The target is a BclA C-terminal domain-containing protein from Bacillaceae.

Target sequence: MAQLSSCCCNCPSISPQPVFGSLFGSNGAFTATNNTNLIFPTAGPTSGMVAAPAPTNSITIQSFGVYEISFSLTSSTNSTISGVEYYIYINGVQLSVSLISFVDQLDTVAPRNPGGKTILTTLNPNDDITVRSIVLTGTSTYINPTLVVKKIS

Starting minibinder sequence: GRVKIQMERDGRQHFVNMSKSKFEELLKSEDAKDSILFLALKLFLRKKIKIKKAKVKKISGNIYEVEAEIEDEDGDEEIIIQEVTVTPL

All structures and binding effects described here are computed, and however plausible, they have not been measured.

The first variant mutates binder Arg12 to Trp, Ser19 to Gln and Ala40 to Leu. Predicted binding is weaker than for the starting design, which remains the parent. There, Arg12 hydrogen-bonds to target Tyr87 and lies against Leu99, the Ser19 backbone bonds to target Gln105, and Ala40 touches target Val103. The variant cannot be placed reliably, so neither lost polar bonding nor added bulk can be singled out.

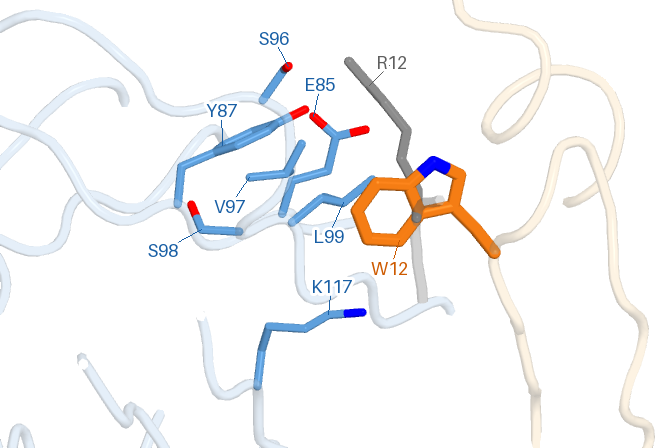
Arg12 to Trp near target Tyr87 and Leu99, with the old side chain gray, the new one orange and target residues blue. Throughout, dashed lines are the polar contacts of just the one model drawn; the text follows the consensus of the predictions, so the two can differ.

Mutating Phe44 to Leu is predicted to destabilize the complex. The parent's ring, on the binder's second helix, rests on target Ser101 and Val103. Leucine may be too small to cover that surface, although the variant's position on the target is uncertain.

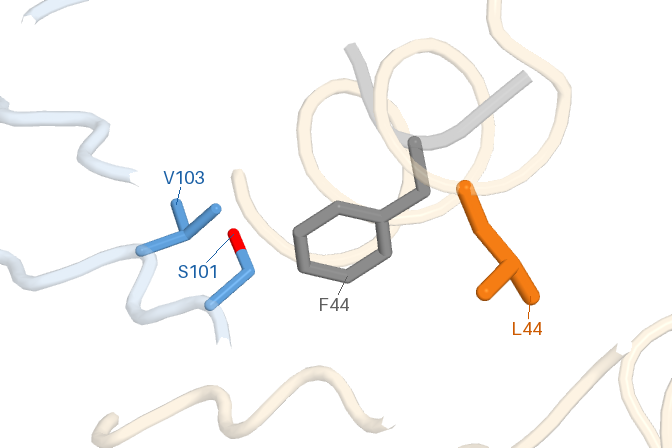
Phe44 to Leu beside target Ser101 and Val103.

With Arg2 to Tyr, Phe15 to Ser and Val16 to Met, predicted binding is weaker. In the parent, Arg2 bonds to the backbone of target Gln105 and Val16 touches target Val103. Phe15, in the binder's second strand, pairs its backbone with target Ser101 and Val103 and packs against Ile100, Phe102 and Gly115. Serine would give up much of that packing, but no dependable model emerges to confirm it.

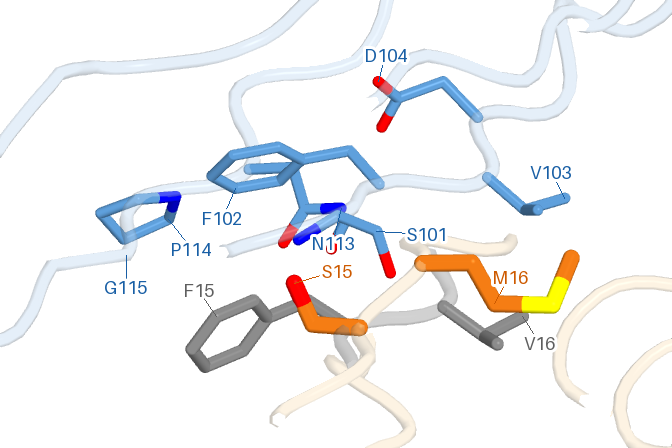
Phe15 to Ser and Val16 to Met, overlaid on the parent's pose near target Phe102, Val103 and Gly115.

Ile36 to Gln, in the second helix, is predicted to destabilize the complex. Isoleucine sits against target Ile81, Val103 and Gln105. A polar amide probably suits this largely hydrophobic patch less well, though the variant's binding mode is unresolved.

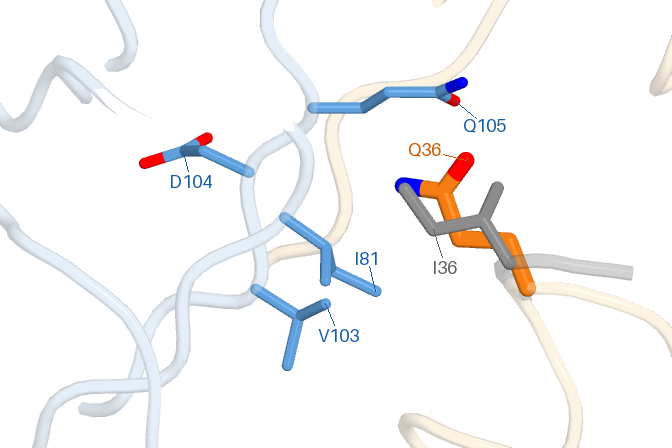
Ile36 to Gln near target Ile81, Val103 and Gln105.

Val16 to Leu is predicted to stabilize the complex, and this variant becomes the parent. Both side chains reach target Val103 from the second strand. Binder Leu43 now meets Val103 too, while Ile36 leaves it, suggesting that the longer side chain favorably rearranges the hydrophobic packing.

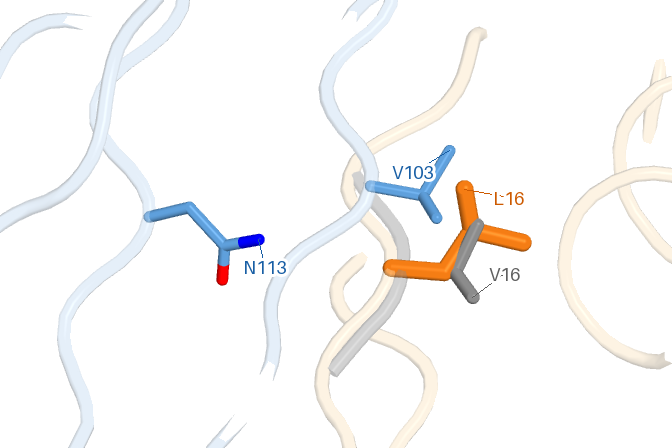
Val16 to Leu beside target Val103 and Asn113.

Combining Lys4 to Trp, Leu16 to Lys and Ile36 to Ser makes predicted binding much weaker. The parent's Lys4 bonds to the backbone of target Pro114, Leu16 covers target Val103, and Ile36 touches target Ile81 and Gln105. Losing an amine and making hydrophobic positions polar could each be costly, but the variant has no trustworthy placement to inspect.

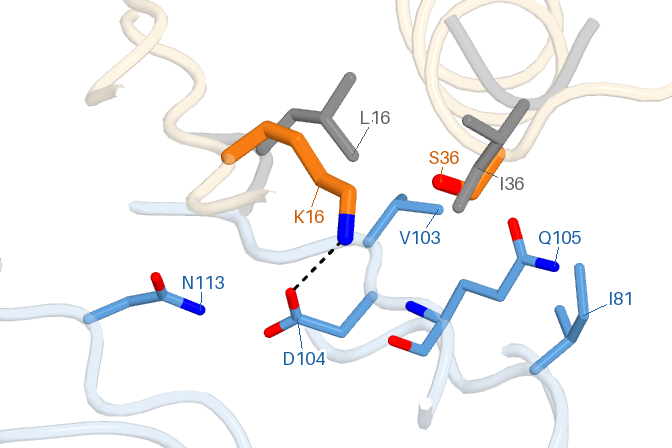
Leu16 to Lys and Ile36 to Ser near target Ile81, Val103 and Gln105.

Gly11 to Asp, His14 to Lys and Arg46 to Lys are together predicted to destabilize the complex greatly. In the parent, the Gly11 backbone bonds to target Lys117 and His14 to target Ser101. Arg46, in a loop, forms a salt bridge with target Glu85 and a hydrogen bond with Tyr87. Lysine keeps the charge but offers fewer bonding directions; with the variant's orientation uncertain, that is only one possible cause.

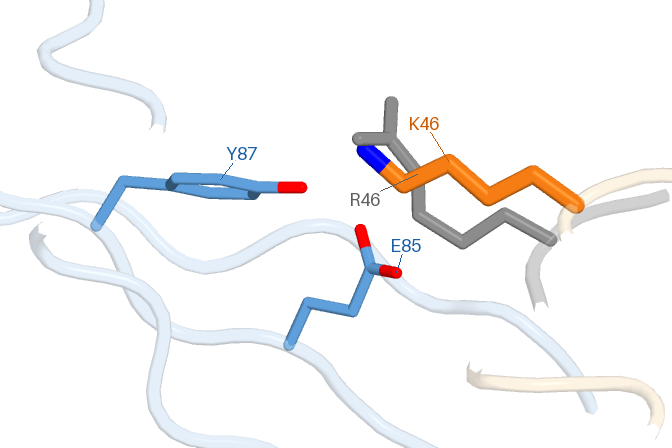
Arg46 to Lys, overlaid on the parent's pose beside target Glu85 and Tyr87.

The next variant carries His14 to Met, Phe15 to His and Leu16 back to Val. Predicted binding is stronger, and it becomes the parent. Met14 trades a hydrogen bond to target Ser101 for packing on Ser101, Phe102 and Val103. His15 keeps the strand pairing and the contact with target Phe102, loses Ile100 and Gly115, and adds a backbone bond to Asn113. Val16 still touches target Val103, which binder Ile36 regains and Leu43 loses, and Lys4 gains a bond to target Asn113. The added polar bonding may help, but no single mutation can take the credit.

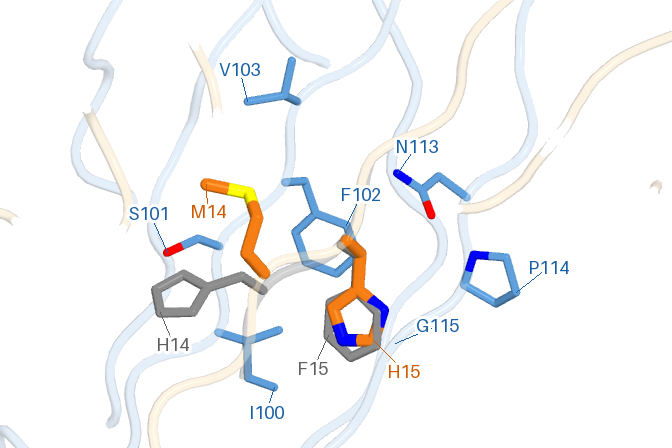
His14 to Met and Phe15 to His along target Ser101, Phe102, Val103 and Asn113.

On this parent, Ile36 to Gln makes predicted binding much weaker. Glutamine reaches the same target residues, Ile81, Val103 and Gln105, while binder Met14 loses its packing and Glu8 gains a salt bridge to target Lys117. The likely cost is an amide partly buried without a hydrogen bond to the target.

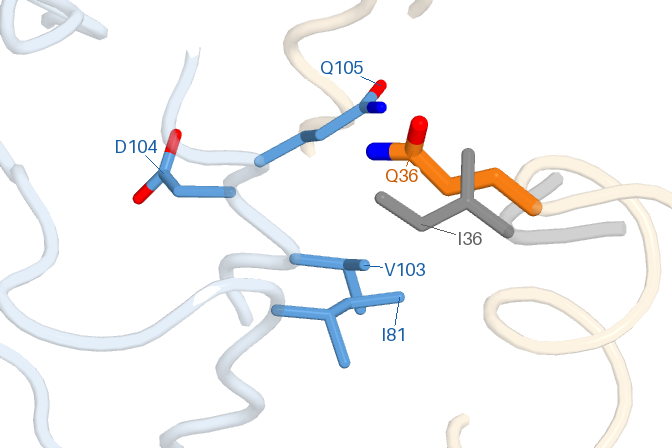
Ile36 to Gln against target Ile81, Val103 and Gln105.

Met18 to Arg, in the second strand, is predicted to destabilize the complex severely. Packing on target Gln105 gives way to a hydrogen bond with it. However, binder Arg2 and Asn17 lose their bonds to the Gln105 backbone, and Val16 leaves target Val103. The new bond apparently cannot repay the disturbed strand pairing.

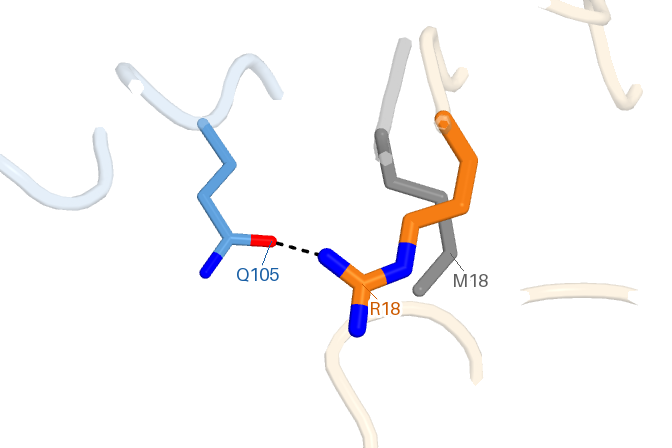
Met18 to Arg beside target Gln105.

With Val16 to Tyr, Asn17 to Gln and Ile36 to Val, predicted binding is far weaker. Tyr16 stays on target Val103 and bonds to Gln105, but the smaller Val36 no longer reaches Val103. Gln17 bonds to target Arg112 and Asn113 yet lacks the backbone pairing that Asn17 makes with Val103 and Gln105. Binder Arg2 and Ser19 also release target Gln105, so this end of the strand seems to come loose.

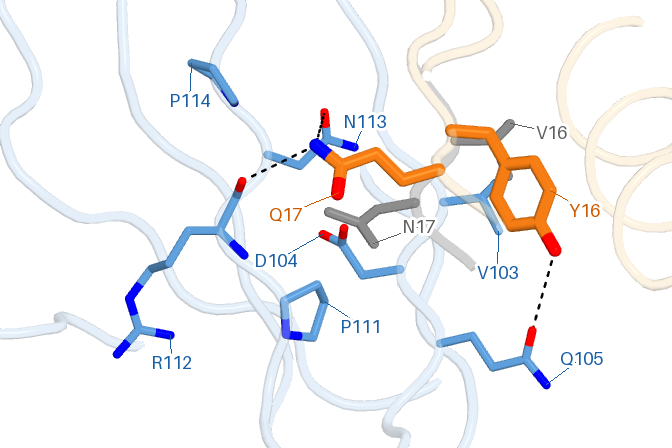
Val16 to Tyr and Asn17 to Gln near target Val103, Gln105, Arg112 and Asn113.

Gln13 to Asn shortens a second-strand side chain and is predicted to destabilize the complex markedly. Both residues pair through the backbone with target Ser101, so the contacts do not explain the difference.

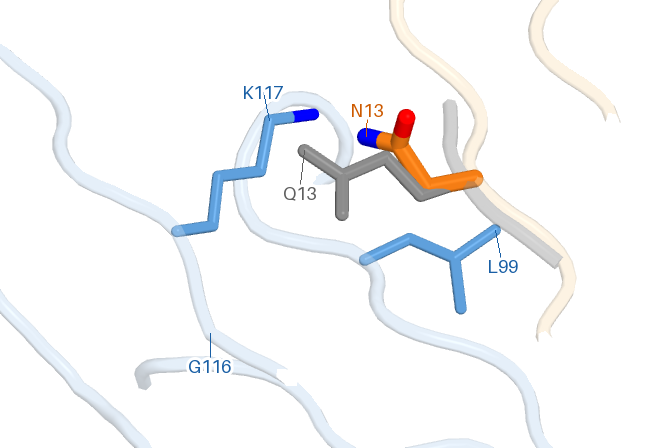
Gln13 to Asn near target Leu99, Gly116 and Lys117.

Predicted binding for Asn17 to Met, Met18 to Tyr and Arg46 to Leu is much weaker. Met17 keeps its backbone pairing with target Val103 but loses the bonds to Gln105 and Arg112, while Tyr18 packs on Gln105 as methionine does. Leu46 only grazes target Glu85, forfeiting the salt bridge and the bond to Tyr87. These polar losses plausibly add up, though their shares are unknown.

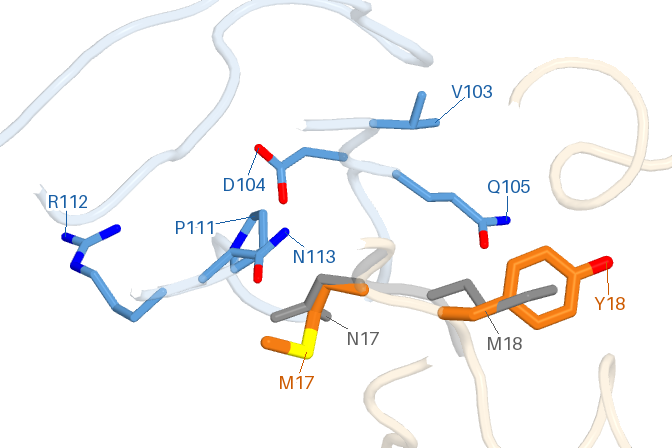
Asn17 to Met and Met18 to Tyr near target Val103, Gln105 and Arg112.

Lys4 to Glu, in the first strand, is predicted to destabilize the complex considerably. Lysine hydrogen-bonds to target Asn113 and the Pro114 backbone, whereas glutamate hardly reaches either. A carboxylate cannot donate a hydrogen bond to a carbonyl oxygen, which probably accounts for the loss.

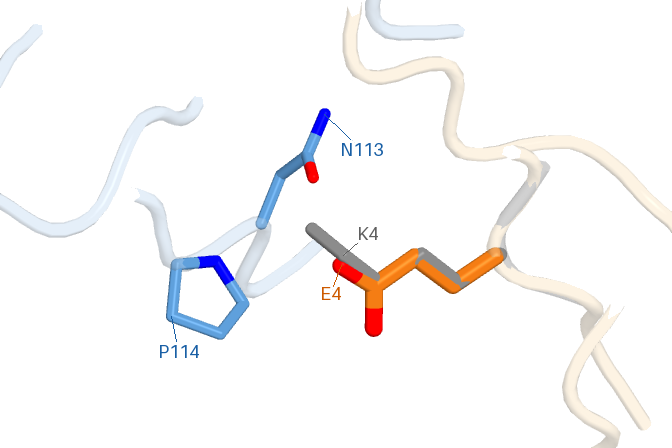
Lys4 to Glu beside target Asn113 and Pro114.

When Ile36 is mutated to Met, predicted binding is weaker. Methionine keeps target Val103 and Gln105 but exchanges Ile81 for Asp104. Hydrophobicity alone therefore seems insufficient, and the branched shape of isoleucine may fit better.

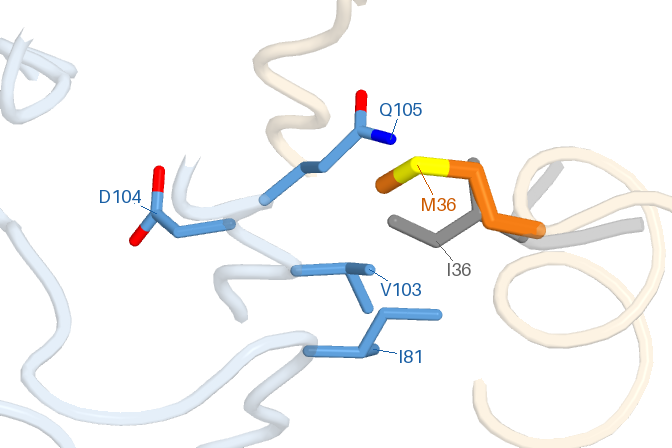
Ile36 to Met among target Ile81, Val103, Asp104 and Gln105.

Gln13 to Trp leaves predicted binding far weaker. The backbone pairing with target Ser101 persists, and again the contacts reveal no cause. Since both a shorter and a bulkier residue fare poorly, glutamine's particular length and polarity may matter.

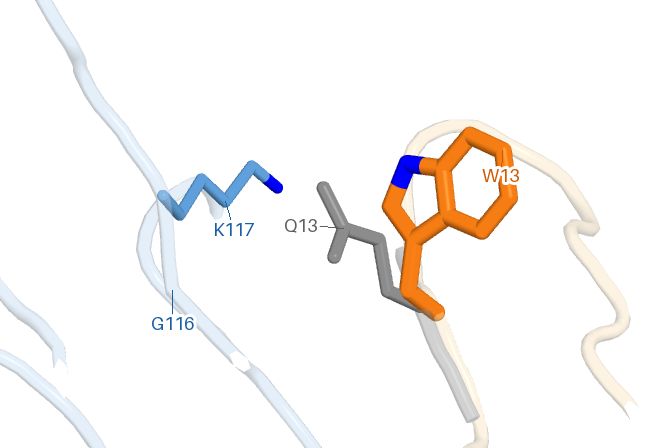
Gln13 to Trp near target Gly116 and Lys117.

Leu43 to Asn, in the second helix, is predicted to stabilize the complex, and the mutation is kept. Either residue touches target Leu136. Elsewhere, binder Arg12 gains hydrogen bonds to the side chain and backbone of target Ser96 and packs on Val97, while Met14 loses its packing. The benefit may thus be indirect, arising from a shift in how the binder sits.

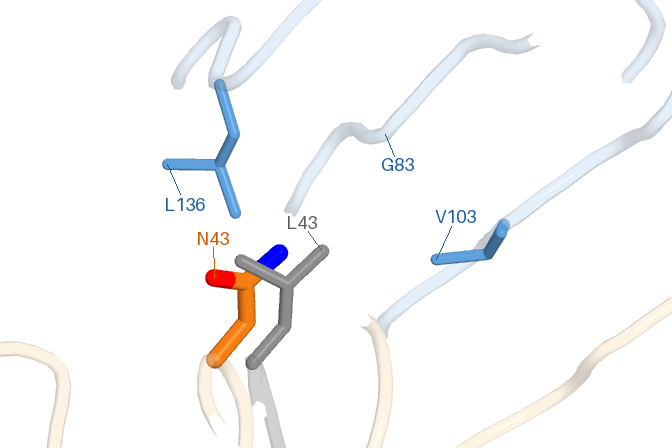
Leu43 to Asn near target Gly83, Val103 and Leu136.

This variant is the best overall, with a confidently modelled interface and much stronger predicted binding than the starting design. It retains His14 to Met, Phe15 to His and Leu43 to Asn, with position 16 back at valine.

Final sequence: GRVKIQMERDGRQMHVNMSKSKFEELLKSEDAKDSILFLALKNFLRKKIKIKKAKVKKISGNIYEVEAEIEDEDGDEEIIIQEVTVTPL

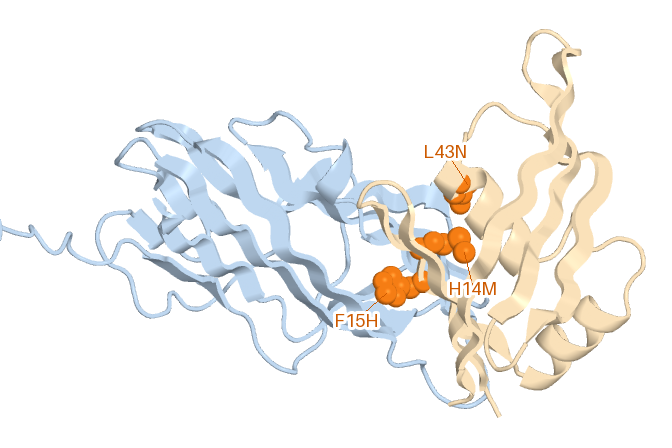
The final complex, with the target pale blue, the binder pale orange and side chains that differ from the start as orange spheres.

The predictions favor a binder that extends the target's sheet, pairing the backbones of binder residues 13, 15 and 17 with target Leu99, Ser101, Val103 and Gln105. Along this strand they favor Gln13, Asn17 and Met18, with Met14 and His15 supported only in combination. Position 16 suits an aliphatic residue, valine or leucine. From the helix, branched Ile36 covers target Ile81 and Val103, Ala40 adjoins Val103, and aromatic Phe44 ends up on target Leu99, while position 43 does better with asparagine than leucine.

Around this core, the models favor basic, hydrogen-donating side chains: binder Lys4 at target Asn113 and Pro114, Arg2 at Gln105 and Asp107, Arg12 at Ser96, and a partner for Glu85, which in the final design is Lys47. They disfavor an acid at position 4, glutamine or methionine at 36, arginine at 18, leucine at 44, asparagine or tryptophan at 13, and side-chain bonds gained at the expense of backbone pairing.